# A minibinder for an Imm1 family immunity protein

The target is an Imm1 family immunity protein from Streptomyces anulatus, possibly a single domain of it. The binding site spans several of its strands, the neighbouring loops and parts of two helices.

Target sequence: MVVTNSVDVDRFITIISEREASDALIYHRQRAKHDGPVGLVPDHDMSAGVKDGWGYISYVDPDHELSTLAGDPQSPEYHGENCYHPAGSGVRIESFRSAIVEFLDTARRPRHVNWLQ

The binder has 93 residues and meets the target mainly through its one strand and its second helix.

Starting binder sequence: SFSFDDDVGIFPFYIVLQMIKKFMKRLEKEGEELISQYDEETQKKLKYLFRVFSDVILIKLEQEKDDLTDEELEELQEKYKEGLLEYLREQAN

Predicted starting complex, target first:
């Protein structure tokens, strides 16, 4: 799906909150691409999921090593499709939404959330 | 405040075919085994490349699964895996 505004972000969050066991891959269409073994790929990767009302994000680009959010100590671990999110890496849905909206606006790793190193 | 003038592509994974799920676990294991053979700085580069290419492989397999037999899909999986692992070796040097 293509997301261009905050209403589309709300629709996305509803979709992933209603499913049983999958996360989503999120790419900003304005970022550069690499040519590689399977053709052109984005220079970044964001994985996002929701479990038990907690939002989880992993992110990588040329300026940021693969990392997950540093979230609320009460958040459980979450085994995403392609990334493990340790206990304490989940954030409230409001912060999760805000991070995705910031990524949409800037094409950069969200700065108004904290990241594990 | 924020403004919207940019597009984001989102690929939600509702149900991944069990065959593709098993392949992605094997790809992850073989990728980790290969990457672990290099020094720390090289591992950082290879982990980045592995993540961005392996997730595109997943997307491609999910898009193509309905047009392929199980045998054809298995052959494509092995081709993508060997292509990625060889690419990582080239990038490590």
């Amino acid at each position: 799906m293509v997301v261009t505004n905050s209403v589309d972000v709300d629709r996305f969050i509803t979709i992933i909150s209603e499913r049983e066991a999958s996360d989503a891959l999120i790419y900003h269409r304005q970022r550069a691409k690499h040519d590689g073994p399977v053709g052109l790929v984005p220079d970044h990767d964001m994985s996002a999921g929701v479990k038990d009302g907690w939002g989880y994000i992993s992110y990588v680009d040329p300026d940021h090593e693969l990392s997950t959010l540093a979230g609320d100590p009460q958040s459980p671990e979450y085994h995403g499709e392609n990334c493990y999110h340790p206990a304490g890496s989940g954030v409230r849905i409001e912060s999760f939404r805000s991070a995705i909206v910031e990524f949409l606006d800037t094409a950069r790793r969200p700065r108004h959330v904290n990241w594990l190193q | 405040s924020f403004s919207f003038d940019d597009d984001v592509g989102i690929f939600p994974f509702y149900i991944v075919l069990q065959m593709i799920k098993k392949f992605m676990k094997r790809l992850e294991k073989e990728g980790e085994e290969l990457i672990s053979q290099y020094d720390e700085e090289t591992q950082k580069k290879l982990k980045y490349l592995f993540r961005v290419f392996s997730d595109v492989i997943l997307i491609k397999l999910e898009q193509e699964k309905d047009d392929l037999t199980d045998e054809e899909l298995e052959e494509l999986q092995e081709k993508y895996k060997e292509g990625l692992l060889e690419y990582l070796r080239e990038q490590a040097n």

All structures and effects on binding here come from prediction, so they are plausible estimates rather than measurements. Each design changes the parent sequence, the best binder up to that point. Residues belong to the binder unless identified as the target's.

## Design 1: Ser3Gln, Asp6Phe and Val52Phe

Q: What follows from Ser3Gln and Asp6Phe in the opening loop, with Val52Phe in the second helix?

A: Predicted affinity falls sharply, and no reliable pose emerges. In the parent sequence, Ser3 and Asp6 make no lasting contact, while Val52 rests against target His44. A large ring might crowd that spot, but no single change can be blamed.

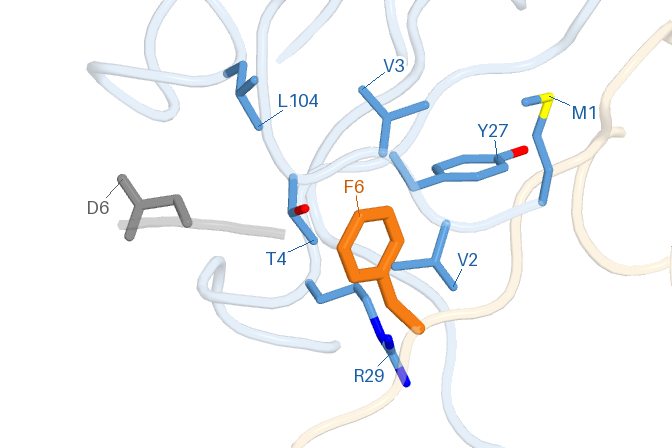
Asp6Phe is overlaid on the parent's pose near target Val2, Thr4 and Arg29, with the old side chain gray, the new one orange and target residues blue. Each close-up shows one of several predicted models, with close polar atoms joined by dashes; some don't hold up in repeat predictions, and the text doesn't count them.

## Design 2: Phe11Gly

Q: What does Phe11Gly do in the strand?

A: It is expected to reduce affinity. Phe11 forms a backbone hydrogen bond with target Leu25, which glycine only grazes, and Val8 loses its pairing with target Val3. Glycine's flexibility probably loosens the strand.

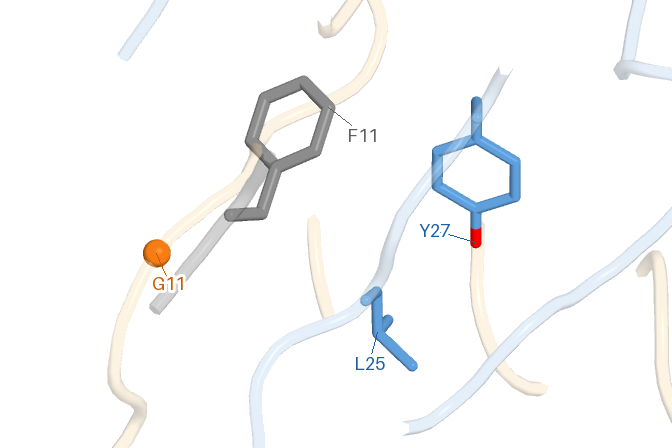
Phe11Gly is shown with target Leu25 and Tyr27.

## Design 3: Tyr14Asp and Gln77Met

Q: How does the binder fare with Tyr14Asp just after the strand and Gln77Met in the third helix?

A: The pair is expected to hurt badly, leaving the binder's placement uncertain. Tyr14 lies against target Ile15 and Arg19, whereas Gln77 has no stable contact. Losing the aromatic ring is the likelier cause, though it is not tested alone.

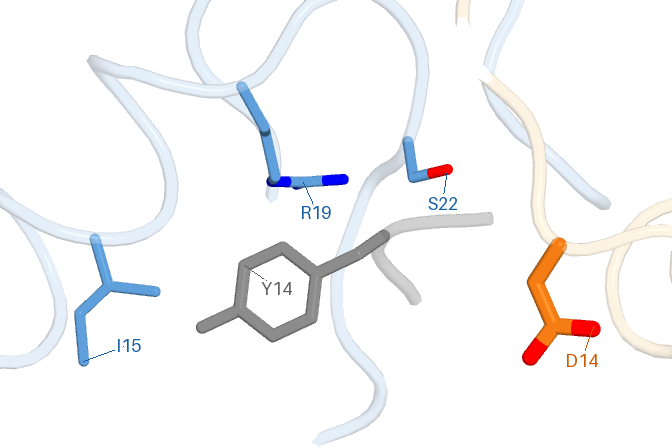
Tyr14Asp is overlaid on the parent's pose beside target Ile15, Arg19 and Ser22.

## Design 4: Ile10Glu

Q: What is the effect of Ile10Glu in mid-strand?

A: Predicted affinity falls. Ile10 pairs its backbone with target Met1 and nestles among target Val3, Phe12 and Ile26. Glutamate keeps no lasting contact, and the binder moves, presumably because this hydrophobic patch cannot compensate a buried charge.

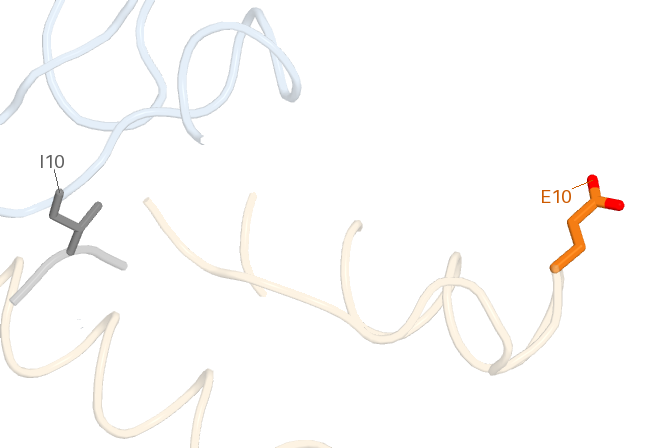
Ile10Glu is shown with the old binder overlaid on the new pose and no target residue near enough to draw.

## Design 5: Ile59Asp

Q: What happens with Ile59Asp in the second helix?

A: A large drop in affinity is predicted, with no dependable pose. Ile59 covers target Leu25 and Tyr27. Aspartate is short, charged and costly to take out of water, which likely makes it a poor partner for them.

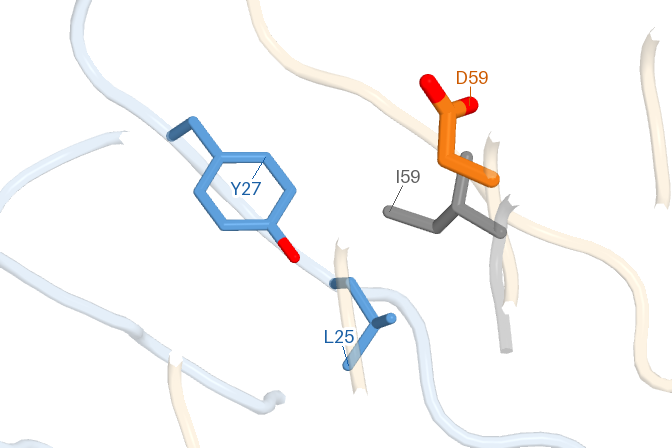
Ile59Asp is shown with target Leu25 and Tyr27.

## Design 6: Val56Ile and Leu58Phe

Q: How do Val56Ile and Leu58Phe, both in the second helix, affect the design?

A: They are expected to reduce affinity. Val56 touches target Val38 and Val41; isoleucine keeps Val41 but trades Val38 for target Tyr27 and Pro42. Neither residue at 58 holds a contact. The contacts do not clearly explain the loss.

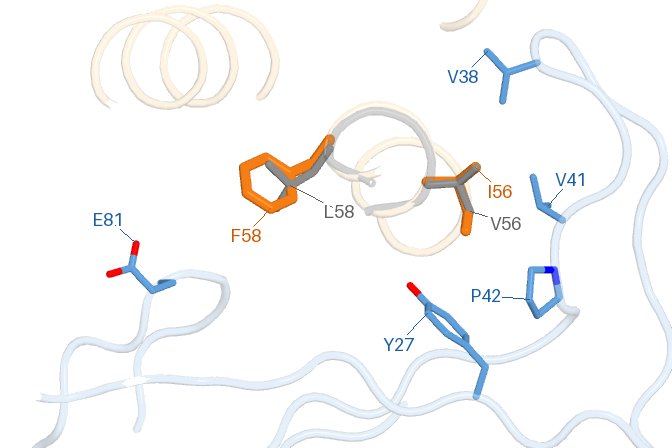
Val56Ile and Leu58Phe are shown with target Tyr27, Val38, Val41, Pro42 and Glu81.

## Design 7: Tyr80His

Q: What does Tyr80His do in the third helix?

A: Predicted affinity holds steady, and the parent sequence stays. Tyr80 leans on target Val38, which the smaller histidine hardly reaches, so this contact seems to contribute little.

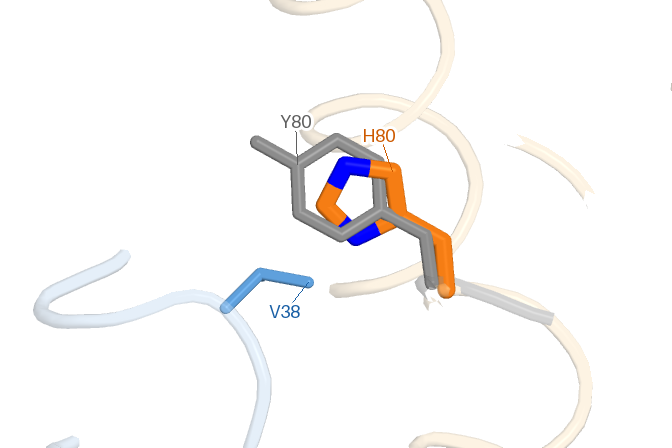
Tyr80His is shown with target Val38.

## Design 8: Pro12Ile

Q: What comes of Pro12Ile in the strand?

A: Predicted affinity rises, and this becomes the parent sequence. Pro12 only brushes target Asp23 and Ala24. Ile12 instead pairs with the backbone of target Met1 and sits among target Val3, Phe12 and Ile26, taking over Ile10's role.

The strand has slid by two residues, so Ile10 now pairs with target Val3. Unlike proline, isoleucine has a backbone NH to donate and favors strands, which plausibly explains the gain.

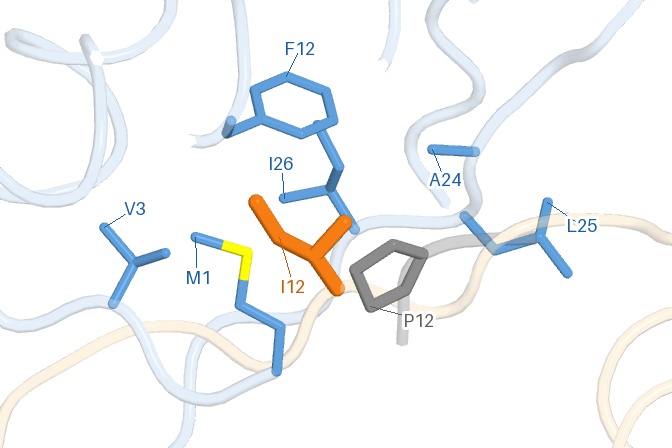
Pro12Ile is shown near target Met1, Val3, Phe12 and Ile26, with the old binder overlaid on the new pose.

## Design 9: Tyr14His and Tyr48Phe

Q: What follows from Tyr14His after the strand and Tyr48Phe in the second helix?

A: Predicted affinity falls steeply. His14 keeps target Arg19 and reaches Ser22, but gives up the tyrosine's packing on target Met1, Phe12, Ile15 and Ala24. Phe48, lacking a hydroxyl, loses the hydrogen bonds to target His34 and the target Asp43 backbone. Either loss could be responsible.

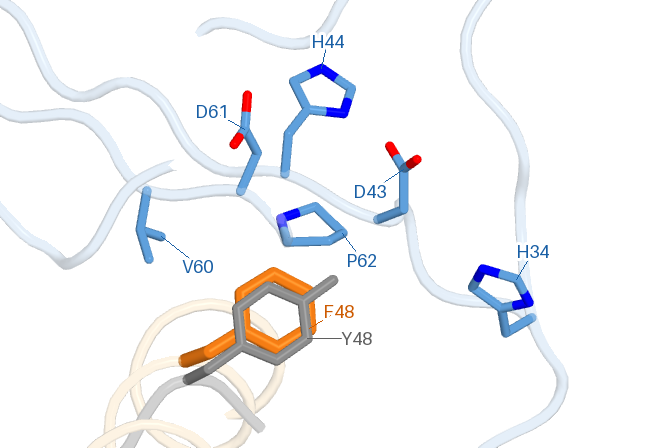
Tyr48Phe is shown with target His34, Asp43, Val60, Asp61 and Pro62.

## Design 10: Arg51Leu

Q: How does the second helix respond to Arg51Leu?

A: Affinity is expected to stay about level, so the change is not kept. Arg51 lies against target Asp45 and Val60, while leucine touches target Leu66. The arginine's original salt bridge to target Asp45 is already absent in this parent, which may be why its charge is dispensable.

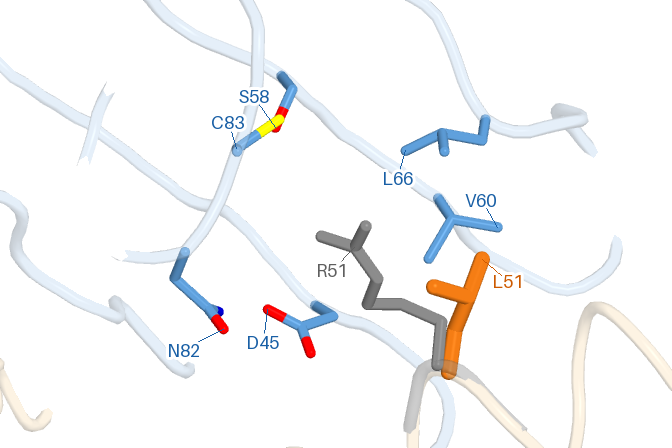
Arg51Leu is shown with target Asp45, Val60 and Leu66.

## Design 11: Val8Asn, Ile10Ser and Tyr14Asp

Q: What do Val8Asn and Ile10Ser in the strand do alongside Tyr14Asp?

A: Together they are expected to hurt greatly. Asn8 loses valine's hydrogen bond to target Arg29. Ser10 bonds to that arginine instead, abandoning isoleucine's packing on target Val3, Ile26, Phe103 and Leu104. Asp14 pairs with target Leu25 and loses tyrosine's packing. The strand appears to slip, probably for want of hydrophobic anchors.

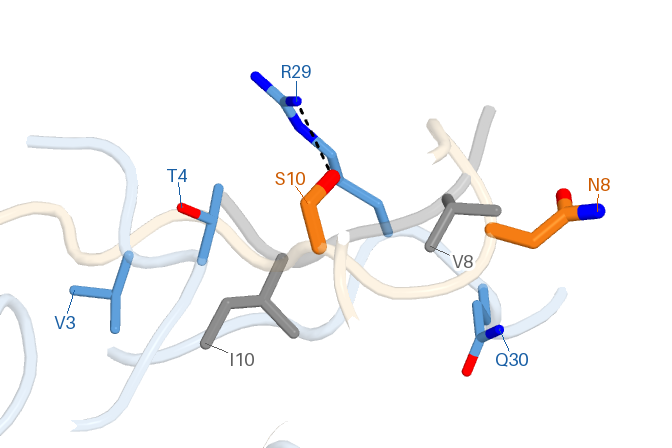
Val8Asn and Ile10Ser are shown near target Val3, Thr4, Arg29 and Gln30, with the old binder overlaid on the new pose.

## Design 12: Arg51Leu and Lys60His

Q: What happens when Arg51Leu is combined with Lys60His in the same helix?

A: Predicted affinity hardly moves, and neither change is kept. Leu51 retains target Val60 and exchanges target Asp45 for Leu66. His60 makes only glancing contact with target Val38, where lysine rests. Both positions seem tolerant.

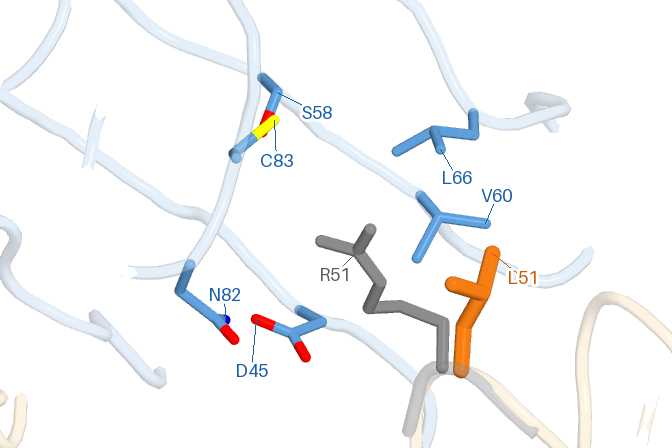
Arg51Leu is shown with target Asp45, Ser58, Val60 and Leu66.

## Design 13: Asp7Gln, Phe13Tyr and Val56Glu

Q: How do Asp7Gln and Phe13Tyr in the strand fare with Val56Glu in the second helix?

A: The combination is expected to reduce affinity. Gln7 loses the salt bridge to target Arg29, while Tyr13 preserves phenylalanine's contacts with target Leu25 and Tyr27. Glu56 stays on target Val41 and reaches Val38, which Phe53 releases. A charge against these valines is a plausible cost, but it is not isolated.

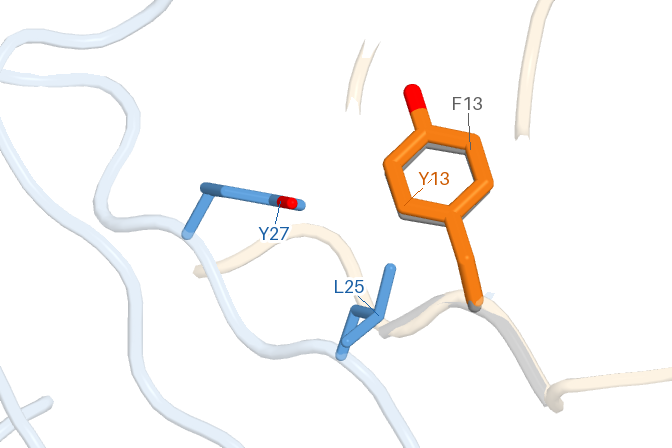
Phe13Tyr is shown with target Leu25 and Tyr27.

## Design 14: Thr69Ser

Q: What does Thr69Ser do in the loop after the second helix?

A: No real difference in affinity is predicted, and the parent sequence stands. Neither of these similar side chains makes a lasting contact with the target.

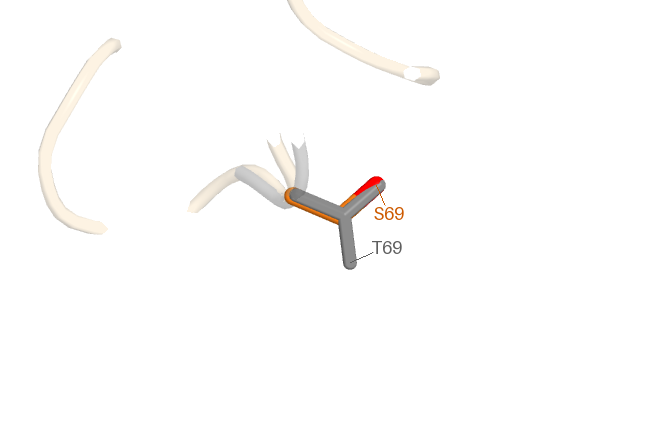
Thr69Ser is shown with no target residue near enough to draw.

## Design 15: Val16Ile

Q: What is the effect of Val16Ile in the loop after the strand?

A: Predicted affinity is essentially unchanged, so valine stays. Isoleucine settles against target Arg19, which valine only skims, but this extra contact apparently adds little.

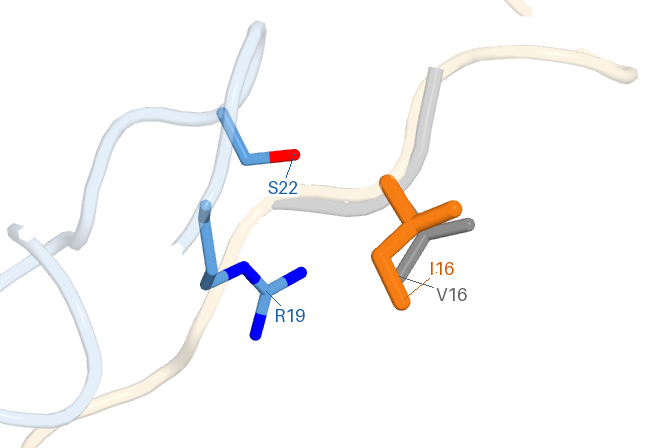
Val16Ile is shown with target Arg19 and Ser22.

## Design 16: Ser1Asn, Asp7Ser and Phe11Tyr

Q: What comes of Ser1Asn at the chain's start, with Asp7Ser and Phe11Tyr in the strand?

A: They are expected to enhance affinity, and all three enter the parent sequence. Position 1 stays free of lasting contacts, and Ser7 gives up the salt bridge to target Arg29. Like phenylalanine, Tyr11 touches target Val2 and Arg29 and pairs with target Tyr27. Phe4 newly meets target Leu40. These contacts do not clearly account for the gain, but the salt bridge appears unnecessary.

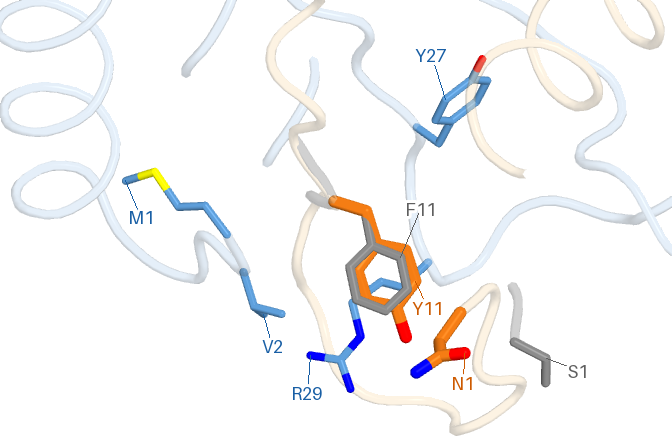
Phe11Tyr and Ser1Asn are shown with target Met1, Val2, Tyr27 and Arg29.

## Design 17: Phe13Met and Ile15Asn

Q: What follows from Phe13Met in the strand and Ile15Asn just beyond it?

A: The pair is expected to help, giving a new parent sequence. Phe13 pairs with target Leu25 and touches Tyr27; Met13 pairs with target Asp23 and touches Leu25. Ile15 had paired with that aspartate, whereas Asn15 hydrogen-bonds to target Glu81 through a backbone group.

The strand slides back to its original alignment, with Val8 again opposite target Val3. Ile12 now meets target Phe12, Ile15 and Ile16, so this alignment may cover the hydrophobic surface better than it did with proline. Neither change can take sole credit.

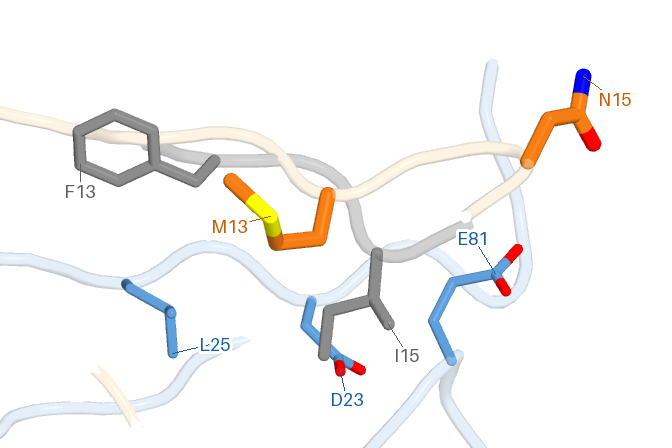
Phe13Met and Ile15Asn are shown near target Asp23, Leu25 and Glu81, with the old binder overlaid on the new pose.

## Design 18: Val8Ile, Val16Ser and Leu58Arg

Q: What do Val8Ile in the strand, Val16Ser in the following loop and Leu58Arg in the second helix do together?

A: Predicted affinity falls. Ile8 keeps valine's contacts and adds packing on target Val3, Ile26 and Tyr27. Arg58 replaces leucine's packing on target Asn82 with a hydrogen bond and forms a salt bridge to target Glu81. Meanwhile, Ser16 loses valine's contact with that glutamate, and Asn15 lets go of it too. The loosened loop may outweigh the new contacts, though the cause is unresolved.

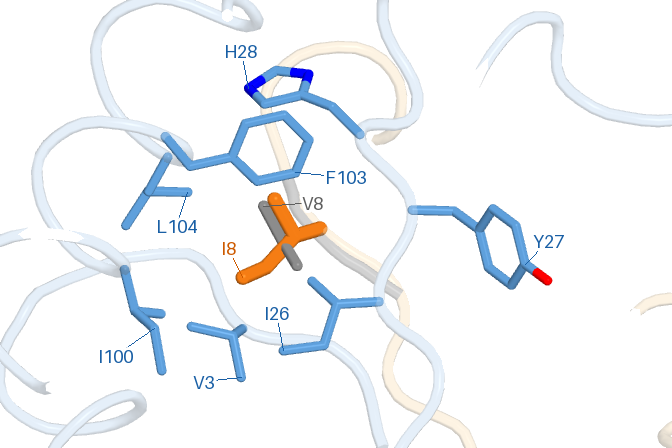
Val8Ile is shown with target Val3, Ile26, His28, Phe103 and Leu104.

## Design 19: Val56Ile

Q: What does Val56Ile do on its own in the second helix?

A: It is expected to reduce affinity greatly, and the parent sequence stays. Isoleucine keeps target Val41 and also reaches Pro42, as in design 6. The binder shifts, and Ser7 and Val8 lose their pairing with target Arg29 and Val3. Even one extra carbon here seems enough to disturb the fit.

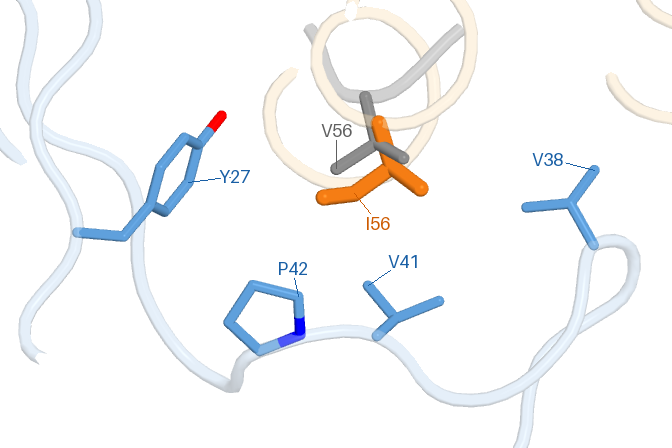
Val56Ile is shown with target Tyr27, Val38, Val41 and Pro42.

## The resulting binder

Design 17 is the best overall, carrying Ser1Asn, Asp7Ser, Phe11Tyr, Pro12Ile, Phe13Met and Ile15Asn. Its predicted affinity is far above the starting binder's, and its interface is modelled with confidence.

Final binder sequence: NFSFDDSVGIYIMYNVLQMIKKFMKRLEKEGEELISQYDEETQKKLKYLFRVFSDVILIKLEQEKDDLTDEELEELQEKYKEGLLEYLREQAN

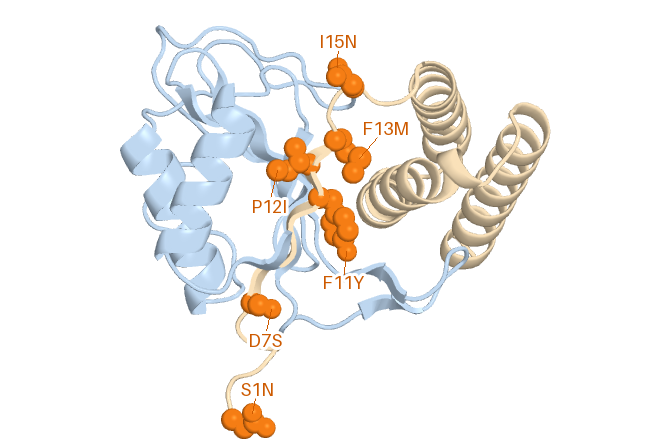
The whole final complex shows the target in pale blue and the binder in pale orange, with side chains that differ from the start as orange spheres.

## What this target wants from a binder

The predictions favor a strand at positions 7 to 13 that pairs with the target's backbone on both sides, along target Met1 to Val3 and Asp23 to Arg29. Its even positions suit hydrophobic side chains: Val8 against target Phe103 and Leu104, Ile10 against target Val3, Phe12 and Ile26, and Ile12 against target Phe12, Ile15 and Ile16. Aromatic residues are favored at 11 and probably at 14, while the best design pairs Met13 with Asn15.

In the second helix, the predictions favor hydrophobic Ile59 over target Leu25 and Tyr27, and compact Val56 against target Val41. Tyr48, with its hydrogen bonds, and Val52 are sensible to keep, although they are only changed in combination. Phe53 also covers the target loop around Pro37 and Val38 but is untested. Positions 51, 60, 69 and 80 tolerate the substitutions tried.

The predictions argue against glycine at 11, proline at 12, acidic residues at 10 or 59, and larger side chains at 56. They favor a well-paired strand and closely fitted hydrophobic packing, and an added contact or salt bridge does not by itself mean higher predicted affinity.